How does a binder grip a surface where greasy side chains sit right beside charged ones? That was the problem posed by this site on a GNAT-family acetyltransferase from Oceanotoga, whose helices mix leucines and isoleucines with glutamates, next to strands bearing aromatic rings.

The target sequence, possibly a single domain: MKFKIKTLEELRLFKENLSKDYAELLNSNLKIPIKQANILAKKEIDEIFNSLHEKHRVYNVLFKNNIIGEIWLSLNEKNKSCFIYDVKINENERHKGYGEKIMQSLYVFLSENSIESIELTIYGDNKSYIDFYKKNGFEISSVRMTKNLK

The starting nanobody: QVQLVESGGGSVQAGGSLRLSCAASGRTSHDIYMAWFRQAPGKERENVAVINVRRPFIYYAESVKGRFTISRDNAKNTVYLQMNSLKPEDTAVYYCAALVYYRGGLSGGDFSLYWGQGTQVTVSS

Co-folded model of the target and the binder:
Amino acid sequence: MKFKIKTLEELRLFKENLSKDYAELLNSNLKIPIKQANILAKKEIDEIFNSLHEKHRVYNVLFKNNIIGEIWLSLNEKNKSCFIYDVKINENERHKGYGEKIMQSLYVFLSENSIESIELTIYGDNKSYIDFYKKNGFEISSVRMTKNLK
Amino acid sequence: QVQLVESGGGSVQAGGSLRLSCAASGRTSHDIYMAWFRQAPGKERENVAVINVRRPFIYYAESVKGRFTISRDNAKNTVYLQMNSLKPEDTAVYYCAALVYYRGGLSGGDFSLYWGQGTQVTVSS
Repeated sequence: MKFKIKTLEELRLFKENLSKDYAELLNSNLKIPIKQANILAKKEIDEIFNSLHEKHRVYNVLFKNNIIGEIWLSLNEKNKSCFIYDVKINENERHKGYGEKIMQSLYVFLSENSIESIELTIYGDNKSYIDFYKKNGFEISSVRMTKNLK
Repeated sequence: QVQLVESGGGSVQAGGSLRLSCAASGRTSHDIYMAWFRQAPGKERENVAVINVRRPFIYYAESVKGRFTISRDNAKNTVYLQMNSLKPEDTAVYYCAALVYYRGGLSGGDFSLYWGQGTQVTVSS
């Protein structure tokens, strides 16, 4: 697998879609009116990608010169660490064993950039995702559990 | 698990000031929005102000712009609401909230919304 940094236009579209997700989050959970939520979400996403503390990157994932997915991650060069924000395999490319190949290629790619650790978060009791990342050398560092009292 | 404890509520005459505090405990995440909400008797809970704890993001409801200021002290994991020029219509129970956003893995992100117990603010004429 090869990782190619998104072009300026590809990144603009990615950020546009991400802004819509953030606006919905702000509107539905914090009750910020949707017009203001859209404006604020766009500003928030721009600030994330302009951060001086974490270098955010969005890569196309290529197999045999075809784009099969994308990865959004951040690099902290001082701590030599990576946080994976999202790994997406295009729907028509899923269930082909590409997940493991992406992770193997990613380890090589990150090692070549002097990264020594990778972190991510999995939400809920998504056993298949947990099993996948444990199979790929990740260990659980924390678990959050809640109980509603009704 | 994030726990939120509000303090600083009380009674004041119209035109007065109060400062609310919300101390957060527990672990942090990459994206945390702290917010103040309020609920007056017989009304729905409404947003007052929102701040991101790591990035320059602030929102104010129109009804409080210019009078209320939200701020943070990250060393104390505390968010403040400075309420000036208080009006009787500001009388409410004020709640601190934390929206903790998590993203990772092949399915995208998720989030959790936490609430404090609330603190009463009463503004008399």

Numbering runs sequentially along each chain, not by an antibody scheme. Every structure and binding effect here is a computed estimate, and nothing was measured. A script chose the swaps, always applying them to the incumbent, the best design so far.

## Trial 1

The R55->F, S107->G variant brought no predicted gain or loss. In CDR2, phenylalanine gave up arginine's salt bridge to target E44 and lay against E44 and E47, while CDR3's glycine nearly lost touch with target Y129. The starting design stayed.

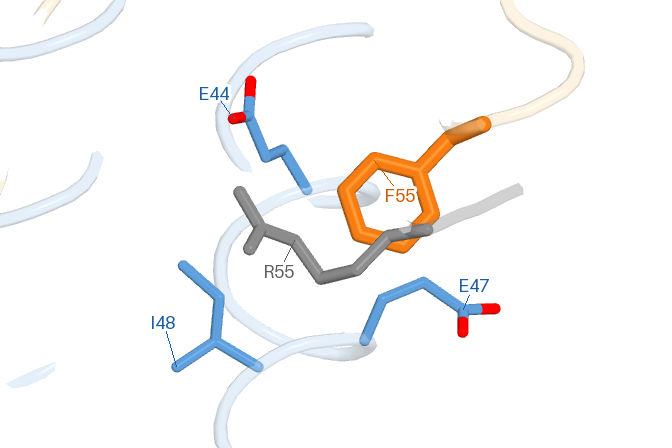
R55->F near target E44, E47 and I48, with the old side chain gray, the new one orange and target residues blue. Here and below, any dashes link polar atoms that lie close in one sampled model; the text goes by what most predictions agree on, which may be fewer bonds.

## Trial 2

R27->E with Y102->F was worth a look, because it didn't move predicted binding. CDR1's new glutamate formed a salt bridge with target R144, while removing the hydroxyl at CDR3 position 102 cost a hydrogen bond to that same arginine. The changes may have cancelled, and neither was kept.

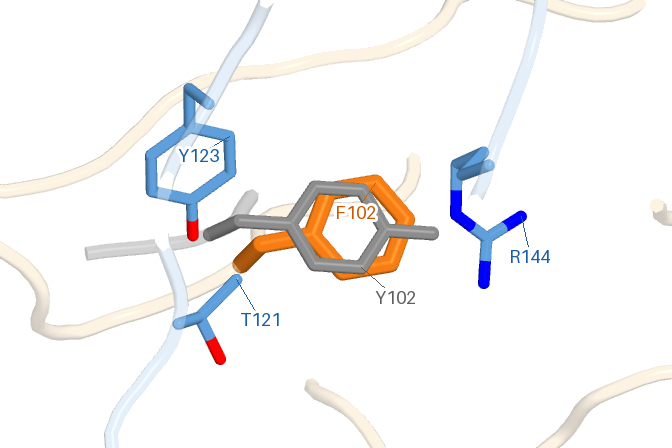
Y102->F near target T121, Y123 and R144.

## Trial 3

Consider R55->F with D110->S, which improved predicted binding and gave a new incumbent. The pose shifted, and F55 now reached target I48 as well as E44 and E47, a plausible match between a ring and nonpolar carbons. CDR3 position 110 let go of target Y123. Since F55 had also appeared in a tie, it could not claim the credit alone.

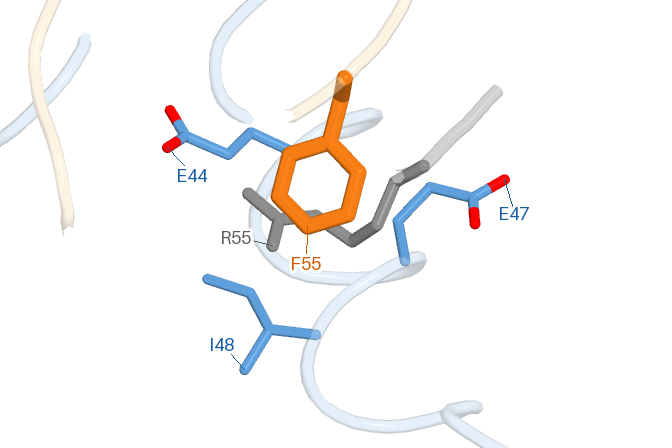
R55->F near target E44, E47 and I48.

## Trial 4

The H30->Y, F57->N, R103->Y variant was predicted to bind about as well, and was set aside. In a shifted pose, binder Y30 hydrogen-bonded to target T121, N57 to the target's L40 backbone, and Y103 to target E44. These replaced other contacts, including R103's bond to target Y22, apparently an even trade.

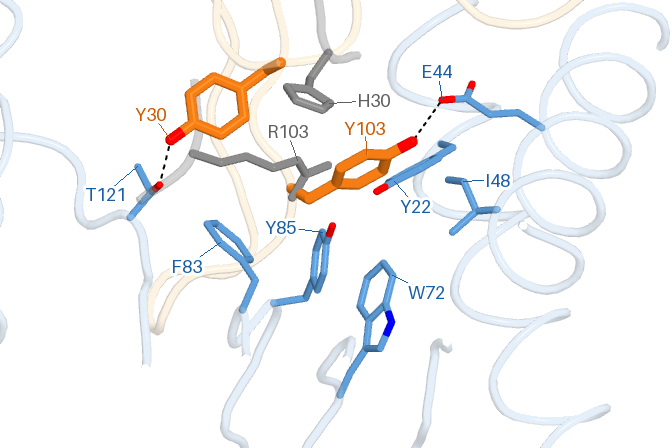
R103->Y and H30->Y near target Y22, E44, W72 and T121, with the old binder laid onto the new pose.

## Trial 5

R27->I, Y101->F and Y114->W merited a look, because together they left predicted binding where it was. Only F101, in CDR3, made steady contact, against target Y22 and L25. Binder N52 meanwhile lost its hydrogen bond to target E44, perhaps offsetting that. The incumbent stayed.

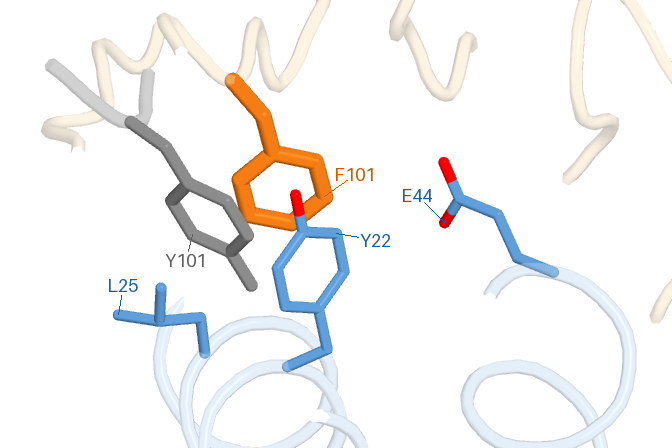
Y101->F near target Y22, L25 and E44.

## Trial 6

Consider N52->Y with Y59->W, which sharply worsened predicted binding. Both CDR2 positions kept their target partners, E44 for the first and I32, P33 and Q36 for the second. Binder F57, however, came away from target E44 and E47. The larger residues may have crowded the loop, though the contacts hardly explained so large a fall.

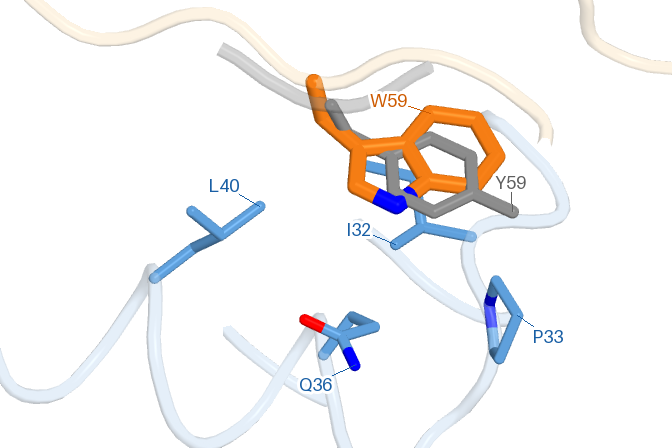
Y59->W near target I32, P33, Q36 and L40.

## Trial 7

The Y33->R, R103->T variant was dropped, being predicted to bind worse. In CDR1, arginine gained a salt bridge to target E44 but abandoned the tyrosine's contacts with target L26 and L30. Threonine left target Y22 and W72 for I84, L120 and T121. The new polar bonds presumably could not repay the lost hydrophobic contact.

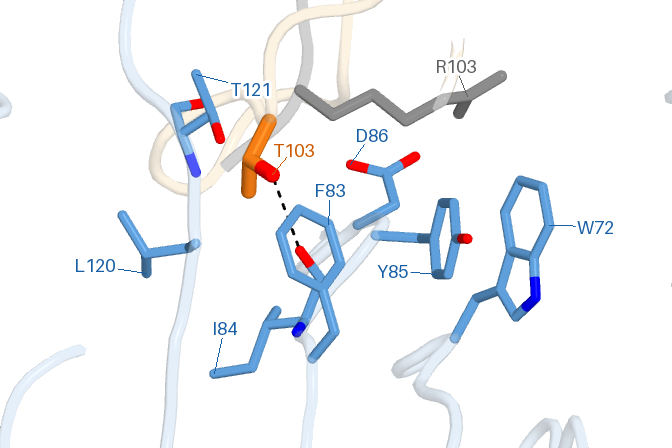
R103->T near target W72, I84, Y85, L120 and T121.

## Trial 8

R54->H, F111->L and L113->I deserved a look, because they impaired predicted binding. CDR2's histidine found no steady partner, while in CDR3, L111 touched target L25 and N29, and I113 stayed on N29. The pose moved, separating binder F37 from target K31 and binder F55 from target I48, which may have mattered more than the local changes.

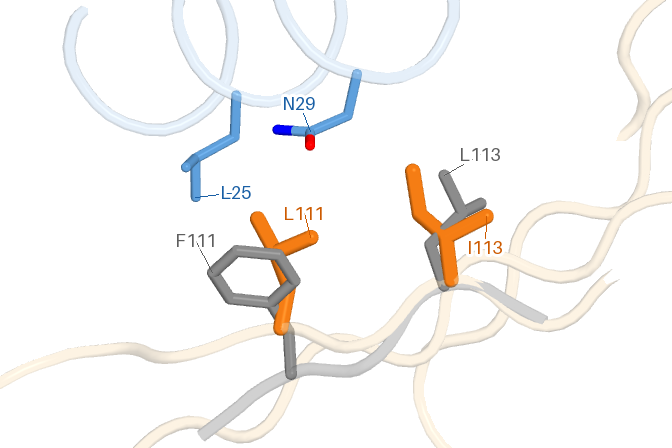
F111->L and L113->I near target L25 and N29, with the old binder laid onto the new pose.

## Trial 9

Consider Y33->F with Y114->P, which was predicted to bind far worse, leaving no trustworthy placement of the binder. Phenylalanine lacks the hydroxyl that had bonded to target E44. Position 114 had made no steady contact, but proline there could have distorted the base of CDR3. Either might have been responsible.

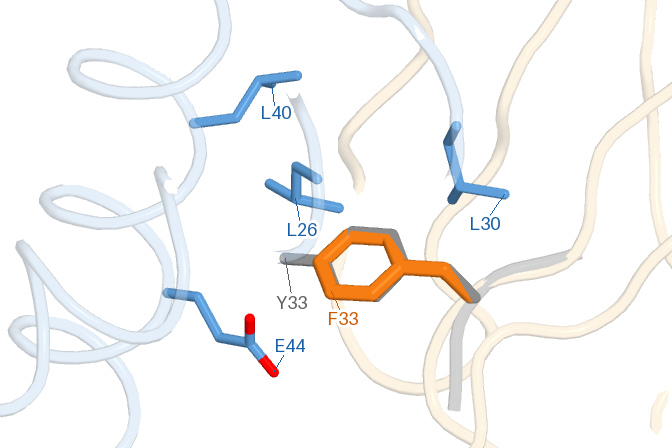
Y33->F near target L26, L30, L40 and E44, with the variant laid onto the earlier design's pose.

## Trial 10

The Y33->H, R103->I, F111->Y variant was a keeper, predicted to bind better, and became the incumbent. Histidine retained the contacts with target L26 and L30 while hydrogen-bonding to both Y22 and E44. Isoleucine settled among target Y22, I45, W72 and Y85, a largely hydrophobic pocket that plausibly suited it better than a charge. Binder Y111 added target N29 to its contact with L25.

As the pose shifted, binder Y101 bonded to target Y22, and binder Y102 to the backbone of target I84 and Y85. No swap was tested alone, so the three shared the credit.

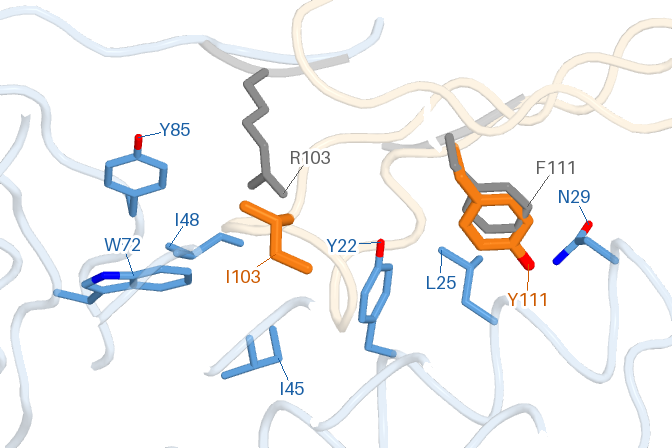
R103->I and F111->Y near target Y22, L25, N29, I45, W72 and Y85, with the old binder laid onto the new pose.

## Trial 11

N52->R, I103->F and S112->E were worth a look, because they weakened predicted binding. R52 made salt bridges to target E44 and E47, E112 made another to target R144, and F103 reached target L18 and I48. But the pose moved and binder H33 lost close contact with target Y22 and L26. The bulkier residues may have displaced a better fit.

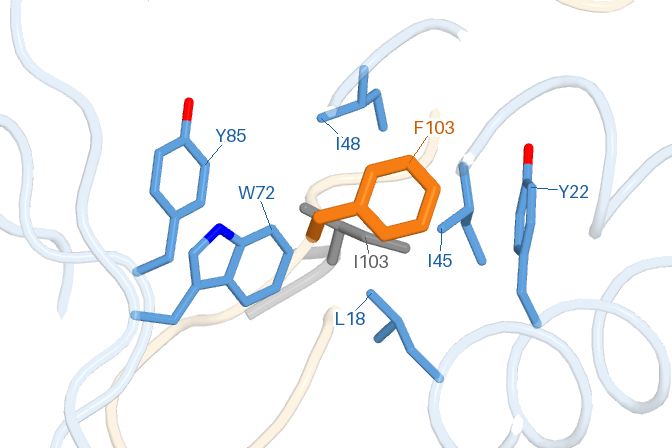
I103->F near target L18, Y22, I45, I48, W72 and Y85.

## Trial 12

Consider S29->G with Y101->I, which left predicted binding alone and was not kept. The binder lost hydrogen bonds from position 29 to target Y123, from 101 to target Y22, and from Y102 to the target backbone. Yet I101 still rested against target Y22 and L25, and binder D31 picked up a bond to Y22, suggesting that this polar network was negotiable.

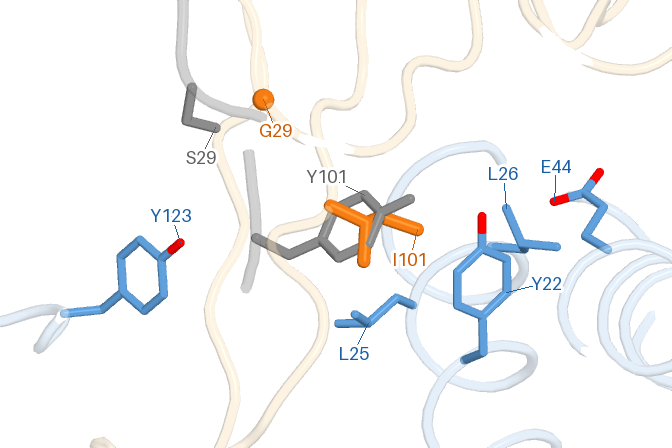
Y101->I and S29->G near target Y22, L25 and Y123.

## Trial 13

The N52->R, Y102->S, I103->F variant was discarded, with weaker predicted binding. Serine kept only target Y123 from the tyrosine's broad footprint, and F103 gained target L18 but lost Y85. R52 again paired with target E44, while binder H33 and F57 lost their hold on it, as though arginine were competing with its neighbors.

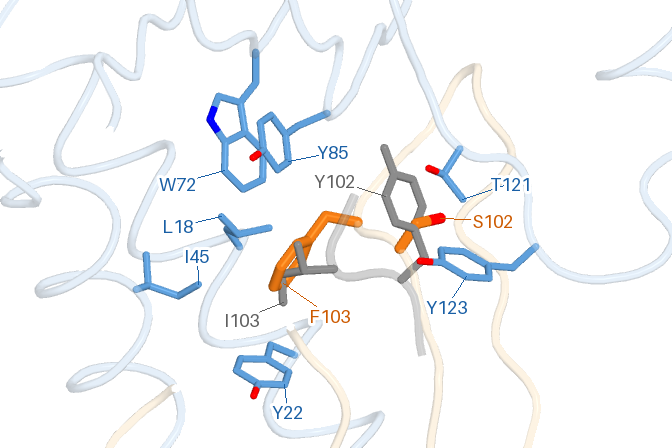
I103->F and Y102->S near target L18, Y22, W72, Y85 and Y123.

## Trial 14

I103->Y with L113->Q merited a look, because it reduced predicted binding. Glutamine added a hydrogen bond to the backbone of target N29. In a shifted pose, however, tyrosine kept only target W72 and Y85, losing Y22 and I45. A ring had been tolerated when replacing arginine, but seemed a poorer fit than isoleucine.

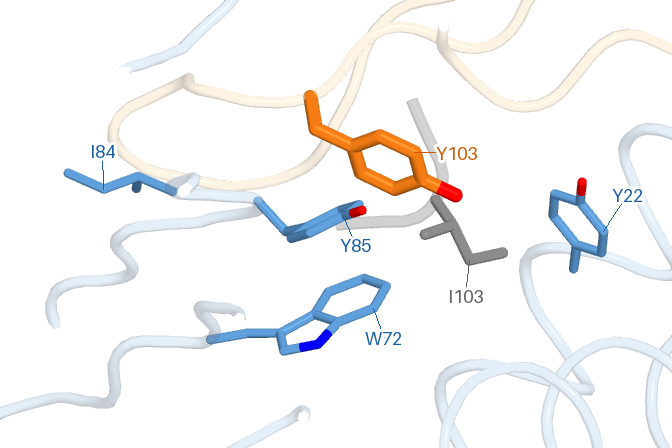
I103->Y near target Y22, W72, I84 and Y85, with the old binder laid onto the new pose.

## Trial 15

Consider N52->R, G105->P and S107->G, which greatly worsened predicted binding. The pose shifted, with both new CDR3 residues bonding to the backbone of target V87 and the proline meeting target Y129 and Y133. R52 once more paired with target E44 as binder H33 and F57 lost it. Proline may also have strained the loop, but the contacts did not settle that.

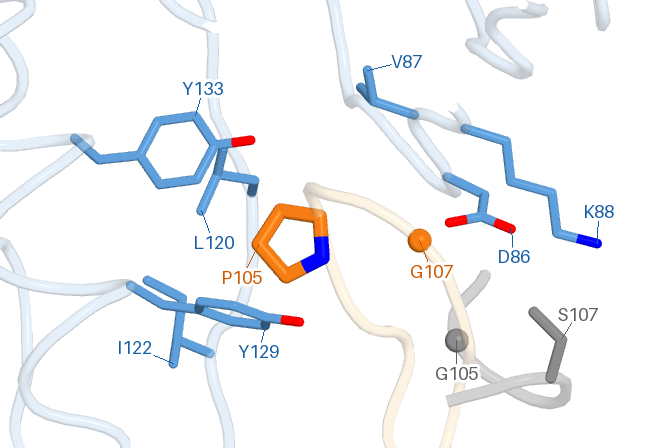
G105->P and S107->G near target V87, K88, Y129 and Y133, with the old binder laid onto the new pose.

## Trial 16

The Y59->F, Y101->H, G104->L variant was dropped, with a predicted loss in binding. F59 kept target I32, P33 and Q36, while H101 stayed by target Y22 and L25 without its hydrogen bond. Leucine reached target L18 and D21, and binder L106 moved from D21 toward the strands. Replacing a flexible glycine may have reshaped CDR3 unfavorably.

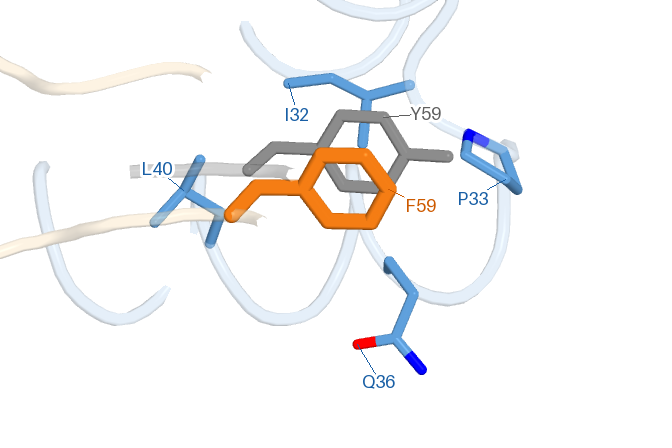
Y59->F near target I32, P33, Q36 and L40.

## What this target wants

The best design came from trial 10 and carried Y33->H, R55->F, R103->I, D110->S and F111->Y. It was predicted to bind better than the start, with a moderately confident interface.

Its sequence: QVQLVESGGGSVQAGGSLRLSCAASGRTSHDIHMAWFRQAPGKERENVAVINVRFPFIYYAESVKGRFTISRDNAKNTVYLQMNSLKPEDTAVYYCAALVYYIGGLSGGSYSLYWGQGTQVTVSS

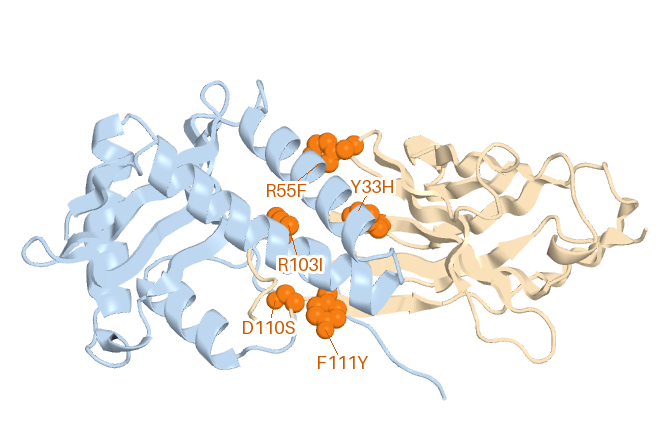
The whole final complex, with the target pale blue, the binder pale orange and the changed side chains as orange spheres.

The predictions favored a binder that covered the hydrophobic patches while meeting target E44 with compact hydrogen-bond donors. That meant histidine at binder position 33, which also covered target L26 and L30, and asparagine at 52. Binder F55, F57 and Y59 laid rings along the target from I32 to I48, and binder F37, V50 and L99 surrounded target L30. In CDR3, the favored arrangement had isoleucine at 103 in the pocket by target W72, tyrosine at 102 across the strands, and tyrosine at 111 by target L25 and N29. Position 101 accepted several hydrophobic side chains.

The predictions discouraged larger residues at binder position 52, rings in place of I103, and prolines at 105 or 114, although each was tried only alongside other swaps. Extra salt bridges never came with a predicted improvement, so the modelled advantage appeared to lie in a close fit that preserved the neighboring contacts.